A minibinder against a sigma24 homolog

Our target is a sigma24 homolog from Pseudomonadota, a specialized sigma subunit of DNA-directed RNA polymerase. The site we are looking at is almost entirely helical, and it mixes hydrophobic side chains, many of them leucines, with arginines and acidic residues. Facing it is a minibinder of 64 residues, with two helices joined by a loop.

The target sequence: MSVHDEQVLLTWLPRLRRYARALTSQREDADDLVQETLERAWTKASHWSQITDMRAWLFSIMHNLYIDRVRRPGVTTVEWQEGEDASVATPSTSRLELFDLQDALRHLSAEQREVVLLIGLEGMTYAEVAQTLGIPTGTVMSRLARGRERLRSLMEGSTPPVRMKVVK

The starting binder: GETRDERLLRKLRYIRAILERSIGLVEAGRPGEVDPAIDPDKLIQLHVVAQFLVDDVEERIRRQ

Predicted structure:
């Protein structure tokens, strides 16, 4: 046990929490993800002197935990649901536009969402994302491009007050 | 007149401004003043996406 070791994790905690909150639908899921990430990192504290990039290492732990949750059959993280989402149609123009953006975000895959958030929220370069996620830089670029295109397409075509499936 | 991309950019900038104001309210301890249609747990995610879309559409307009 080392005061230095605890201070290293505390330095990264706010950024890990912010990322986890952005990845998940429920606050409890984000808190669990952060806690498990810190627990995994702590069990390997004897190896920290060998780690050359603490941010990449911590975020890679969280990435692996997140992907395991998304791919497990008994734990469903629905990235998109038609007709039963929590969105509430409102008459305000600003609310309609915001509703469109929230709805569009659910159309991204988990992998696209991670790339968007690591670059946009955490400020990583393409190379840093590639290292963190364990994927080729070209894959980072293609996931980002597809995610942006998907979001732009949905925002251009959105008609918030009239969704064909909500007419009762 | 205004092109389709210009209209989209104006819409996205407006959304970004709303999100920035809402984040400021939460940081000031006033989350009850955030528009109820916004999930406060999603503010950061939405802001990142709005900024990406602003950047993307600005680049498209620059290439025209």
């Amino acid at each position: 046990m080392s005061v230095h070791d605890e201070q290293v994790l505390l330095t990264w905690l706010p950024r890990l929490r912010r990322y986890a909150r952005a990845l998940t639908s429920q606050r409890e899921d984000a808190d669990d993800l952060v806690q498990e990430t810190l627990e995994r990192a702590w069990t390997k504290a004897s190896h920290w002197s060998q780690i050359t990039d603490m941010r990449a290492w911590l975020f890679s732990i969280m990435h692996n935990l997140y992907i395991d949750r998304v791919r497990r059959p008994g734990v469903t993280t629905v990235e998109w649901q038609e007709g039963e989402d929590a969105s509430v149609a409102t008459p305000s123009t600003s609310r309609l536009e915001l509703f469109d953006l929230q709805d569009a975000l659910r159309h991204l895959s988990a992998e696209q969402r991670e790339v968007v958030l690591l670059i946009g929220l955490e400020g990583m370069t393409y190379a840093e994302v590639a290292q963190t996620l364990g994927i080729p830089t070209g894959t980072v670029m293609s996931r980002l491009a597809r995610g942006r295109e998907r979001l732009r397409s949905l925002m251009e075509g959105s008609t918030p007050p009239v969704r064909m499936k909500v007419v009762k | 007149g205004e092109t389709r991309d210009e209209r989209l950019l104006r819409k996205l900038r407006y959304i970004r401004a709303i999100l920035e104001r809402s984040i400021g309210l939460v940081e000031a301890g006033r989350p009850g003043e955030v528009d109820p249609a916004i999930d406060p747990d999603k503010l950061i995610q939405l802001h990142v996406v709005a900024q990406f879309l602003v950047d993307d559409v600005e680049e498209r307009i620059r290439r025209q």

Every structure and every effect on binding here is computed, and none is measured. Each step makes a change to the best design so far, which we call the current lead, and is judged against it.

Grafting Lys11→Arg onto the starting design leaves its predicted grip on the target about the same. In the binder's first helix, the lysine lies against the target's Glu97 and hydrogen-bonds to the backbone of its Met155. Arginine does likewise, adding a salt bridge to Glu97 and a hydrogen bond to target Ser158. Meanwhile the binder's Ile44 and Phe52 lose some packing, which may cancel the gain. We keep the starting design.

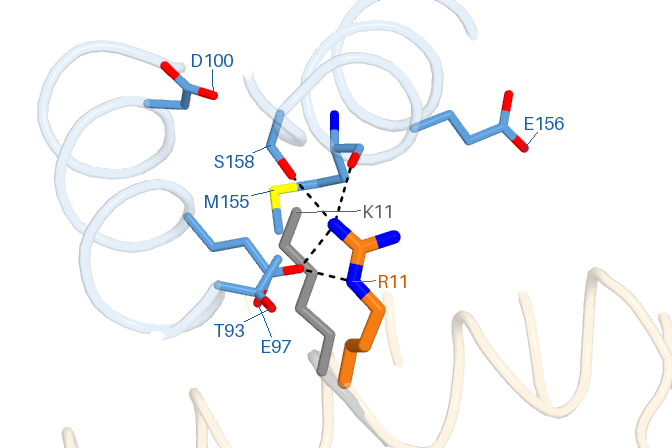
Lys11→Arg, with the old side chain in gray, the new one in orange, and target residues including Glu97, Met155 and Ser158 in blue. These views use one predicted model apiece and draw its polar contacts as dashes; the discussion ignores those that don't recur across predictions.

What Asp41→Glu does to modelled binding is essentially nothing. This residue of the second helix forms salt bridges with the target's Arg21 and Arg27 at either length, so those flexible partners seem able to accommodate both acids. A little neighboring packing is lost, and aspartate stays.

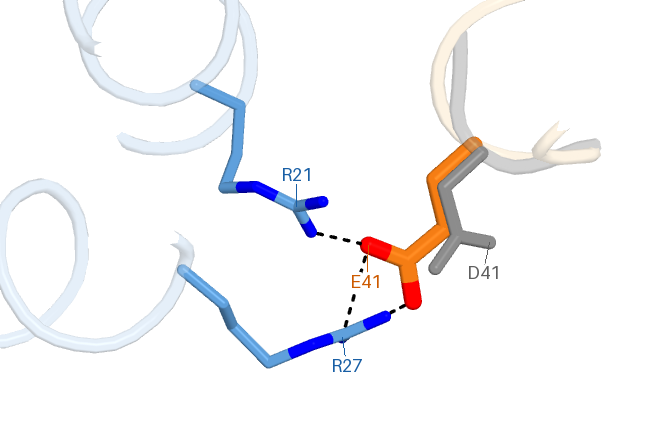
Asp41→Glu beside target Arg21 and Arg27, with the old binder laid onto the new pose.

Gln45→Ile, by the prediction, likely favors complex formation. The glutamine, in the second helix, touches the target's Ala22 and Leu105, while isoleucine rests against its Arg21 and Ala22. A nonpolar side chain plausibly suits the alanine's methyl group and the arginine's hydrocarbon stem. Contacts also shift elsewhere, growing along the first helix and thinning along the second, so the benefit may not be wholly local. This variant becomes the current lead.

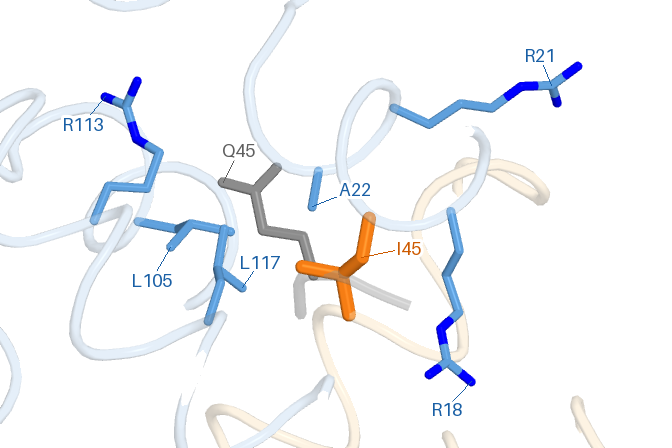
Gln45→Ile among target residues including Arg21, Ala22 and Leu105.

In the Ile15→Tyr variant, the binder's hold on the target is predicted to be weaker. Isoleucine, in the first helix, meets target Glu97, and tyrosine reaches Leu98 and Met155 as well. But the binder's Lys11 and Ile18 lose packing of their own, suggesting that the large ring makes room at its neighbors' expense. We keep isoleucine.

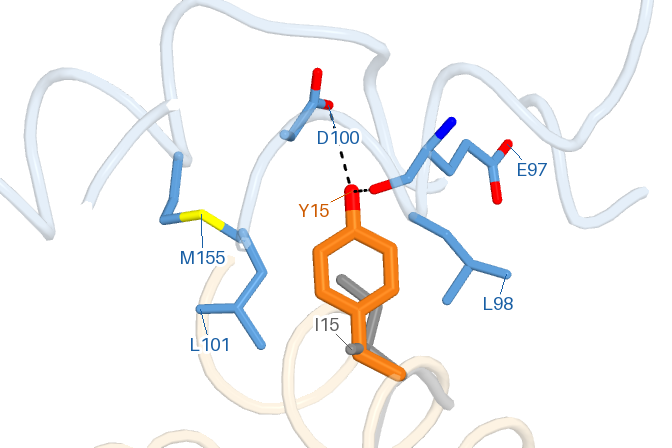
Ile15→Tyr near the target's Glu97, Leu98 and Met155.

The computed effect of Ile15→Arg on binding is a large reduction. The arginine looks well connected, with salt bridges to the target's Glu97 and Asp100 and new contact with its Leu101 and Met155. Yet binder Lys11 loses its packing against those acids and its salt bridge to Asp100. Arginine may be competing for its neighbor's partners while bringing charge into a greasy spot. Taken with tyrosine, it suggests that this position needs something compact, and the current lead stands.

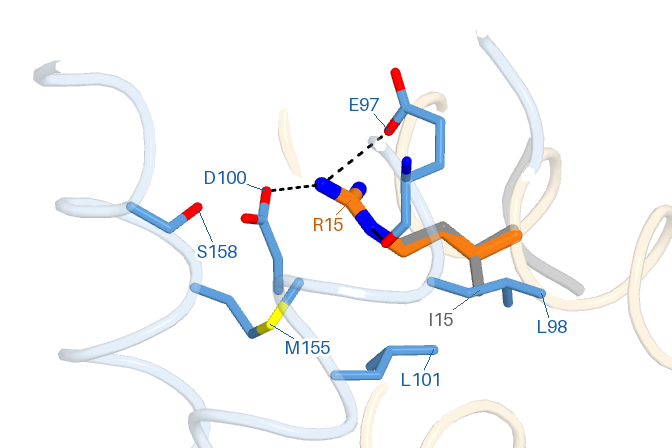
Ile15→Arg with the target's Glu97, Asp100, Leu101 and Met155.

Swap in Lys11→Arg, now on the design carrying Ile45, and we end up with a stronger predicted binder. Here lysine forms a salt bridge with target Asp100, whereas arginine's broad charged group engages both Glu97 and Asp100 and keeps the hydrogen bond to the target's Met155 backbone. The same change is neutral in the starting design, where it comes with packing losses in the second helix, so its value appears to depend on the background. We carry Arg11 forward.

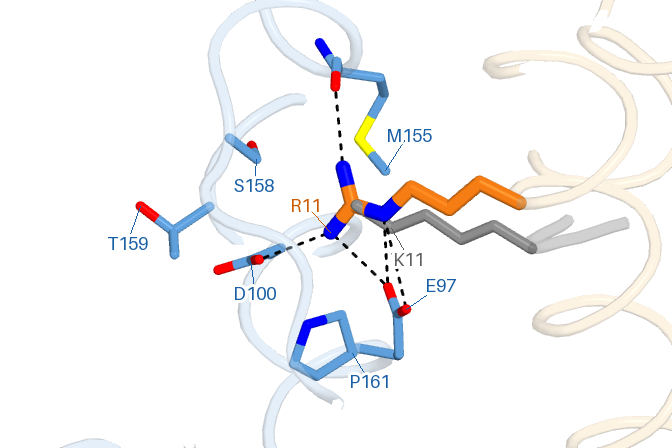
Lys11→Arg alongside target Glu97, Asp100 and Met155.

Putting Asp39→Tyr into the current lead leaves its modelled grip essentially unchanged. This loop residue gives up a salt bridge with target Arg21 and instead lies against the target's Glu82 and Gly83, with a hydrogen bond to the glycine's backbone. It looks like an even trade, and aspartate remains.

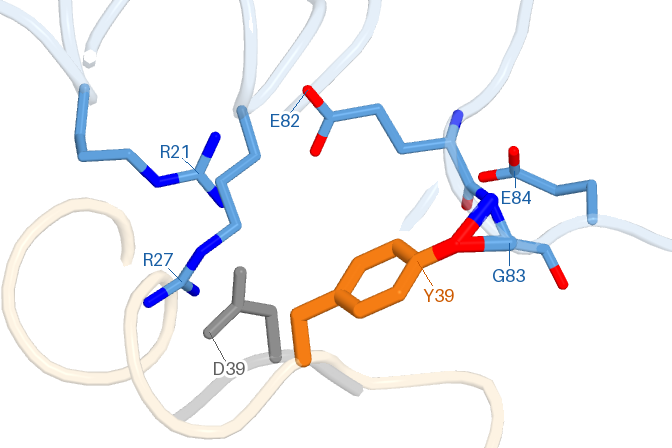
Asp39→Tyr with target residues including Arg21, Glu82 and Gly83.

What Lys42→Thr does to predicted binding is improve it. The lysine, early in the second helix, holds a positive charge close to the target's Arg21. Threonine is short and uncharged, and only grazes the target's Arg21 and Gln102. Relief of repulsion is the likely explanation, perhaps helped by a new contact between binder Ile45 and target Arg18. Thr42 joins the current lead.

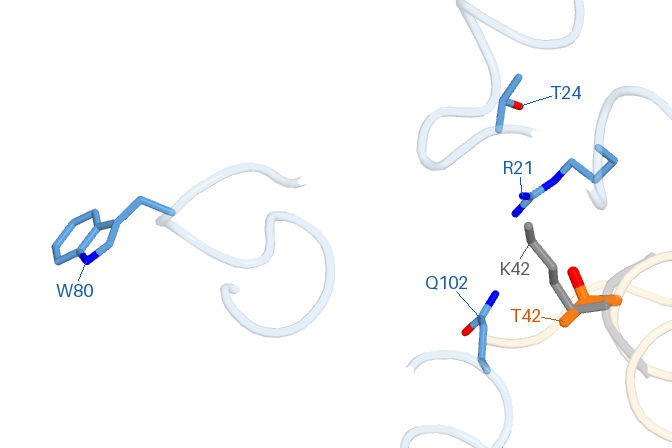
Lys42→Thr near target Arg21 and Gln102.

Leu8→Lys likely disfavors complex formation, and by a wide computed margin. From the first helix, leucine nestles against the target's Arg152, Met155 and Glu156. Lysine hydrogen-bonds to the Met155 backbone but keeps only the packing against Glu156, and the binder's Asp39 and Ile45 lose contacts farther away. A polar bond apparently cannot replace the leucine's hydrophobic fit, so leucine stays.

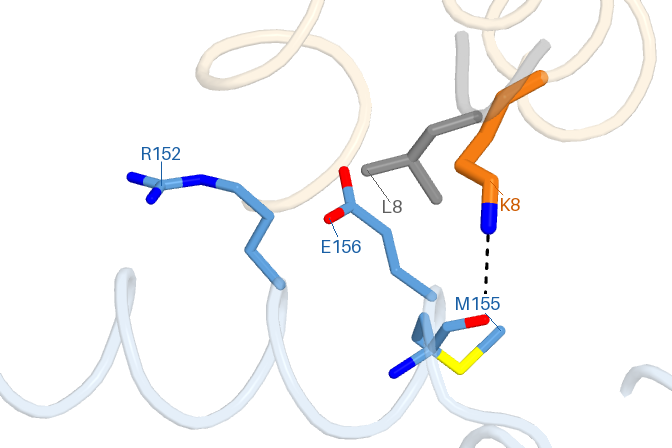
Leu8→Lys beside the target's Arg152, Met155 and Glu156.

In the Gly1→Pro variant, the binder's expected hold is about the same. Neither residue, out at the tip of the chain, makes lasting contact with the target, and we leave the glycine in place.

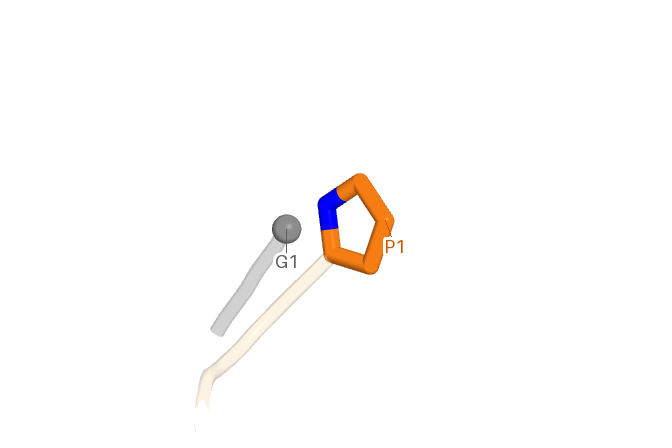
Gly1→Pro, with no target residue close enough to be drawn.

The effect of Val48→Gly, judged against the current lead, is a predicted improvement in binding. Valine, in the second helix, presses against the target's Gly120 and Leu121, which glycine hardly reaches. The binder's Ile45 and Val49 also lose some packing, but its Asp56 gains a salt bridge to target Arg148. Glycine usually costs a helix stability, so why would it help? One possibility is that removing bulk lets the helix settle differently against the target, though the contacts do not establish that. We carry Gly48 forward.

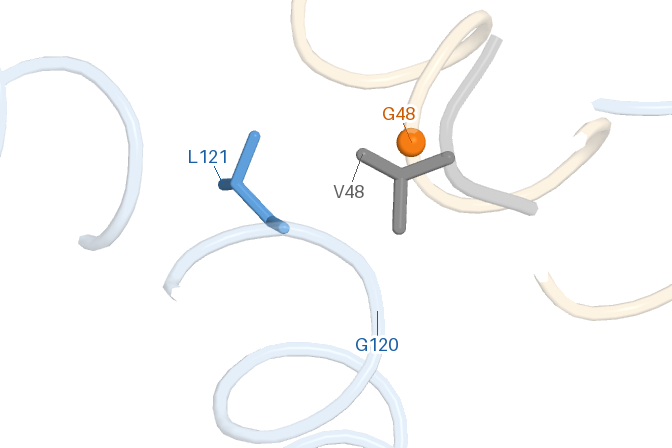
Val48→Gly opposite target Gly120 and Leu121.

Swap in Ala50→Arg and the design comes out a weaker binder in the model. Both side chains, on the second helix, merely brush target Leu101. Nearby, the binder's Phe52 trades target Gly120 for Leu151, and its Leu53 takes over from Val57 in touching target Arg152. These shifts offer no clear explanation for the loss. Alanine is retained.

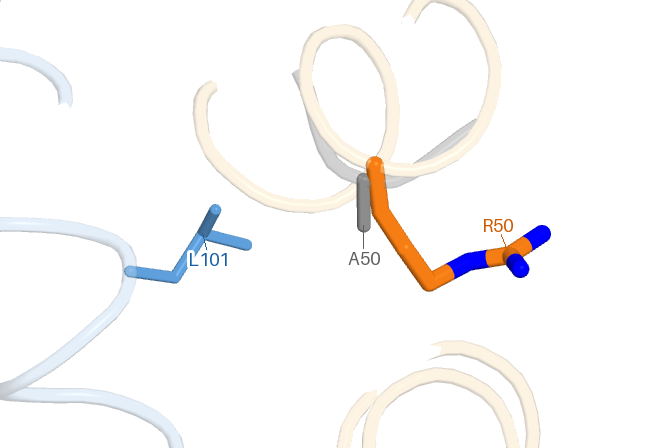
Ala50→Arg near the target's Leu101.

Grafting Leu53→Gln onto the current lead makes little difference to its predicted grip. Either residue reaches from the second helix to target Leu151, and with glutamine the binder's Val49 and Phe52 pick up some packing. The position seems to tolerate a polar side chain of similar size, but we stay with leucine.

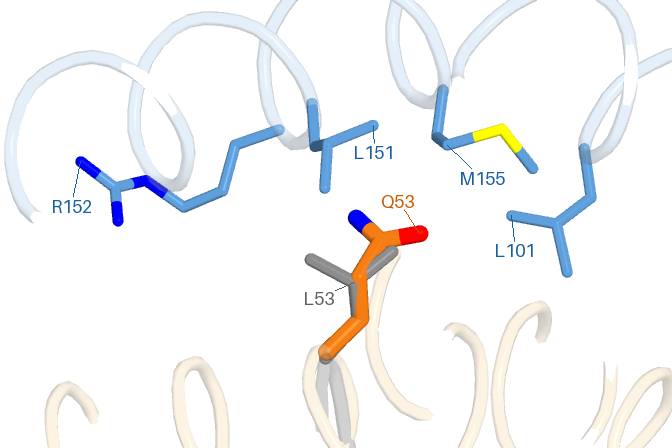
Leu53→Gln among target Leu101, Leu151, Arg152 and Met155.

What Arg60→Glu does to computed binding is next to nothing. The arginine, late in the second helix, lies against the target's Arg152 despite their like charges. Glutamate removes that repulsion but scarcely touches Arg152 and forms no salt bridge. Lost packing may offset the better charge, and the change is set aside.

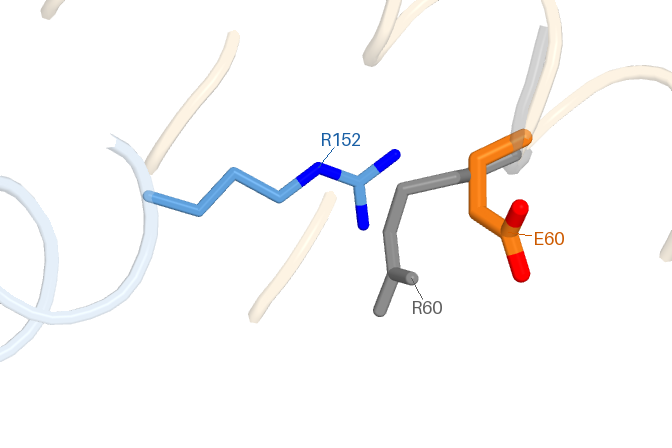
Arg60→Glu next to target Arg152.

Gly48→Ala likely leaves complex formation unaffected, according to the model. The added methyl group restores contact with target Leu121, and binder Val49 regains target Leu101, while binder Phe52 loses the target's Ile119 and Gly120. Since alanine matches glycine and valine falls behind it, the preference here seems to be for small size. The current lead keeps glycine.

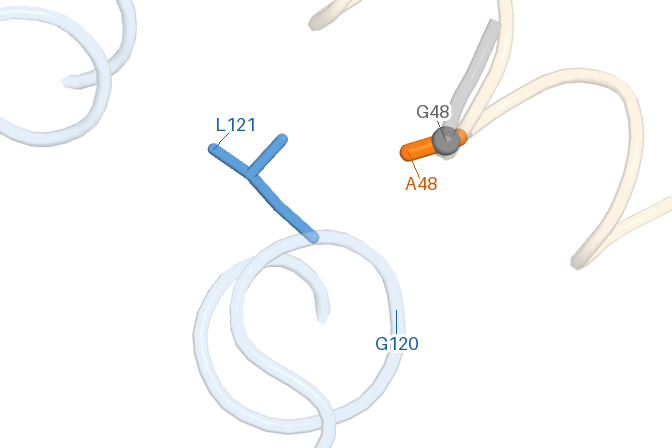
Gly48→Ala facing the target's Gly120 and Leu121.

In the Tyr14→Arg variant, the predicted hold on the target is essentially unchanged. Tyrosine, on the first helix, leans against target Glu97, and arginine forms a salt bridge with that same residue. The two kinds of contact seem worth about the same here, and tyrosine stays.

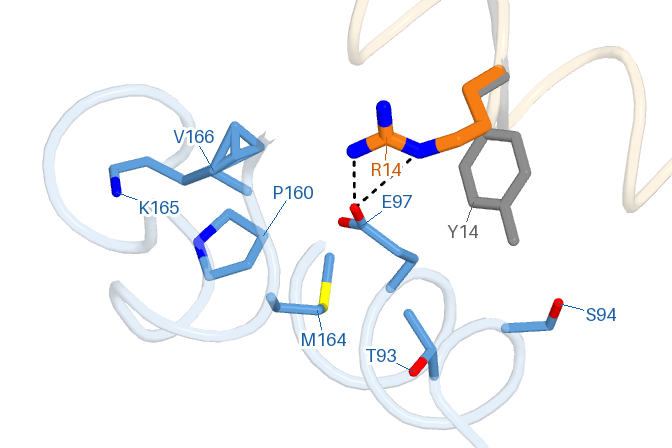
Tyr14→Arg with target residues including Thr93, Ser94 and Glu97.

The effect of Val49→Arg on predicted binding is a severe reduction. Valine, in the middle of the second helix, sits against the target's Leu105. With arginine the binder can no longer be placed reliably, so we have no new contacts to interpret. A long, charged side chain probably cannot be housed among the target's leucines. We keep valine.

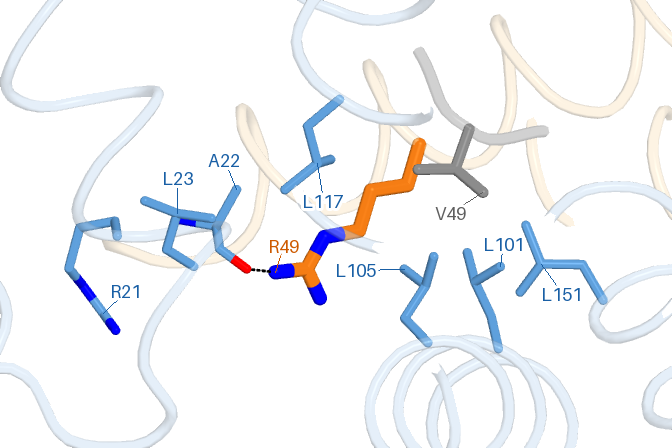
Val49→Arg with target residues including Leu101, Leu105, Leu117 and Leu151.

Swap in Tyr14→Trp and the design is expected to bind much like the current lead. The larger ring rests against target Glu97 as tyrosine does, and binder Val49 regains target Leu101 without evident benefit. Together with the arginine result, this suggests a tolerant position, and we retain tyrosine.

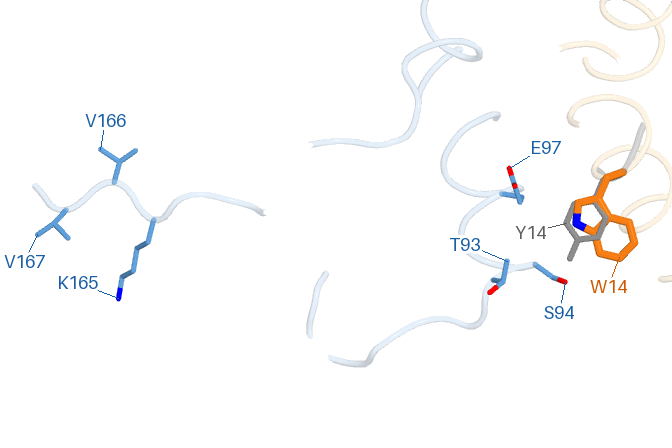
Tyr14→Trp near the target's Thr93, Ser94 and Glu97.

The best design overall therefore carries Lys11→Arg, Lys42→Thr, Gln45→Ile and Val48→Gly. It is predicted to bind far better than the starting design, and its interface is modelled with confidence.

Its sequence: GETRDERLLRRLRYIRAILERSIGLVEAGRPGEVDPAIDPDTLIILHGVAQFLVDDVEERIRRQ

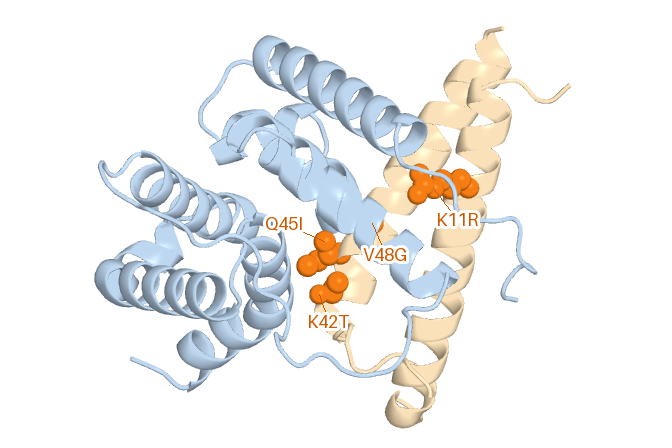
The whole final complex, with the target in pale blue, the binder in pale orange, and the side chains that differ from the start as orange spheres.

So what does this target want from a binder? On the first helix, the predictions favor leucine at position 8, against the target's Arg152, Met155 and Glu156, and a compact hydrophobic residue such as isoleucine at 15. With Ile45 present, they favor arginine at 11, pairing with target Glu97 and Asp100. On the second helix, they favor uncharged threonine at 42, nonpolar isoleucine at 45, glycine or alanine at 48, and valine at 49 against target Leu105.

Other contacts support the modelled interface, though these steps do not establish their individual worth. The binder's Ile18, Leu19, Ile38 and Leu46 gather around target Leu98, its Phe52 lies among the target's Val116, Ile119 and Leu144, and its aspartates at 35, 39, 41 and 56 pair with target arginines. Binder positions 1, 14, 39, 41, 53 and 60 accept the alternatives tried with little predicted effect.

What the predictions advise against is lysine at 42, close to target Arg21, extra bulk at 15 or a valine at 48, and arginine at 50. Above all, they favor keeping long, positively charged side chains out of the hydrophobic positions 8, 15 and 49, even where such a side chain offers a new hydrogen bond or salt bridge.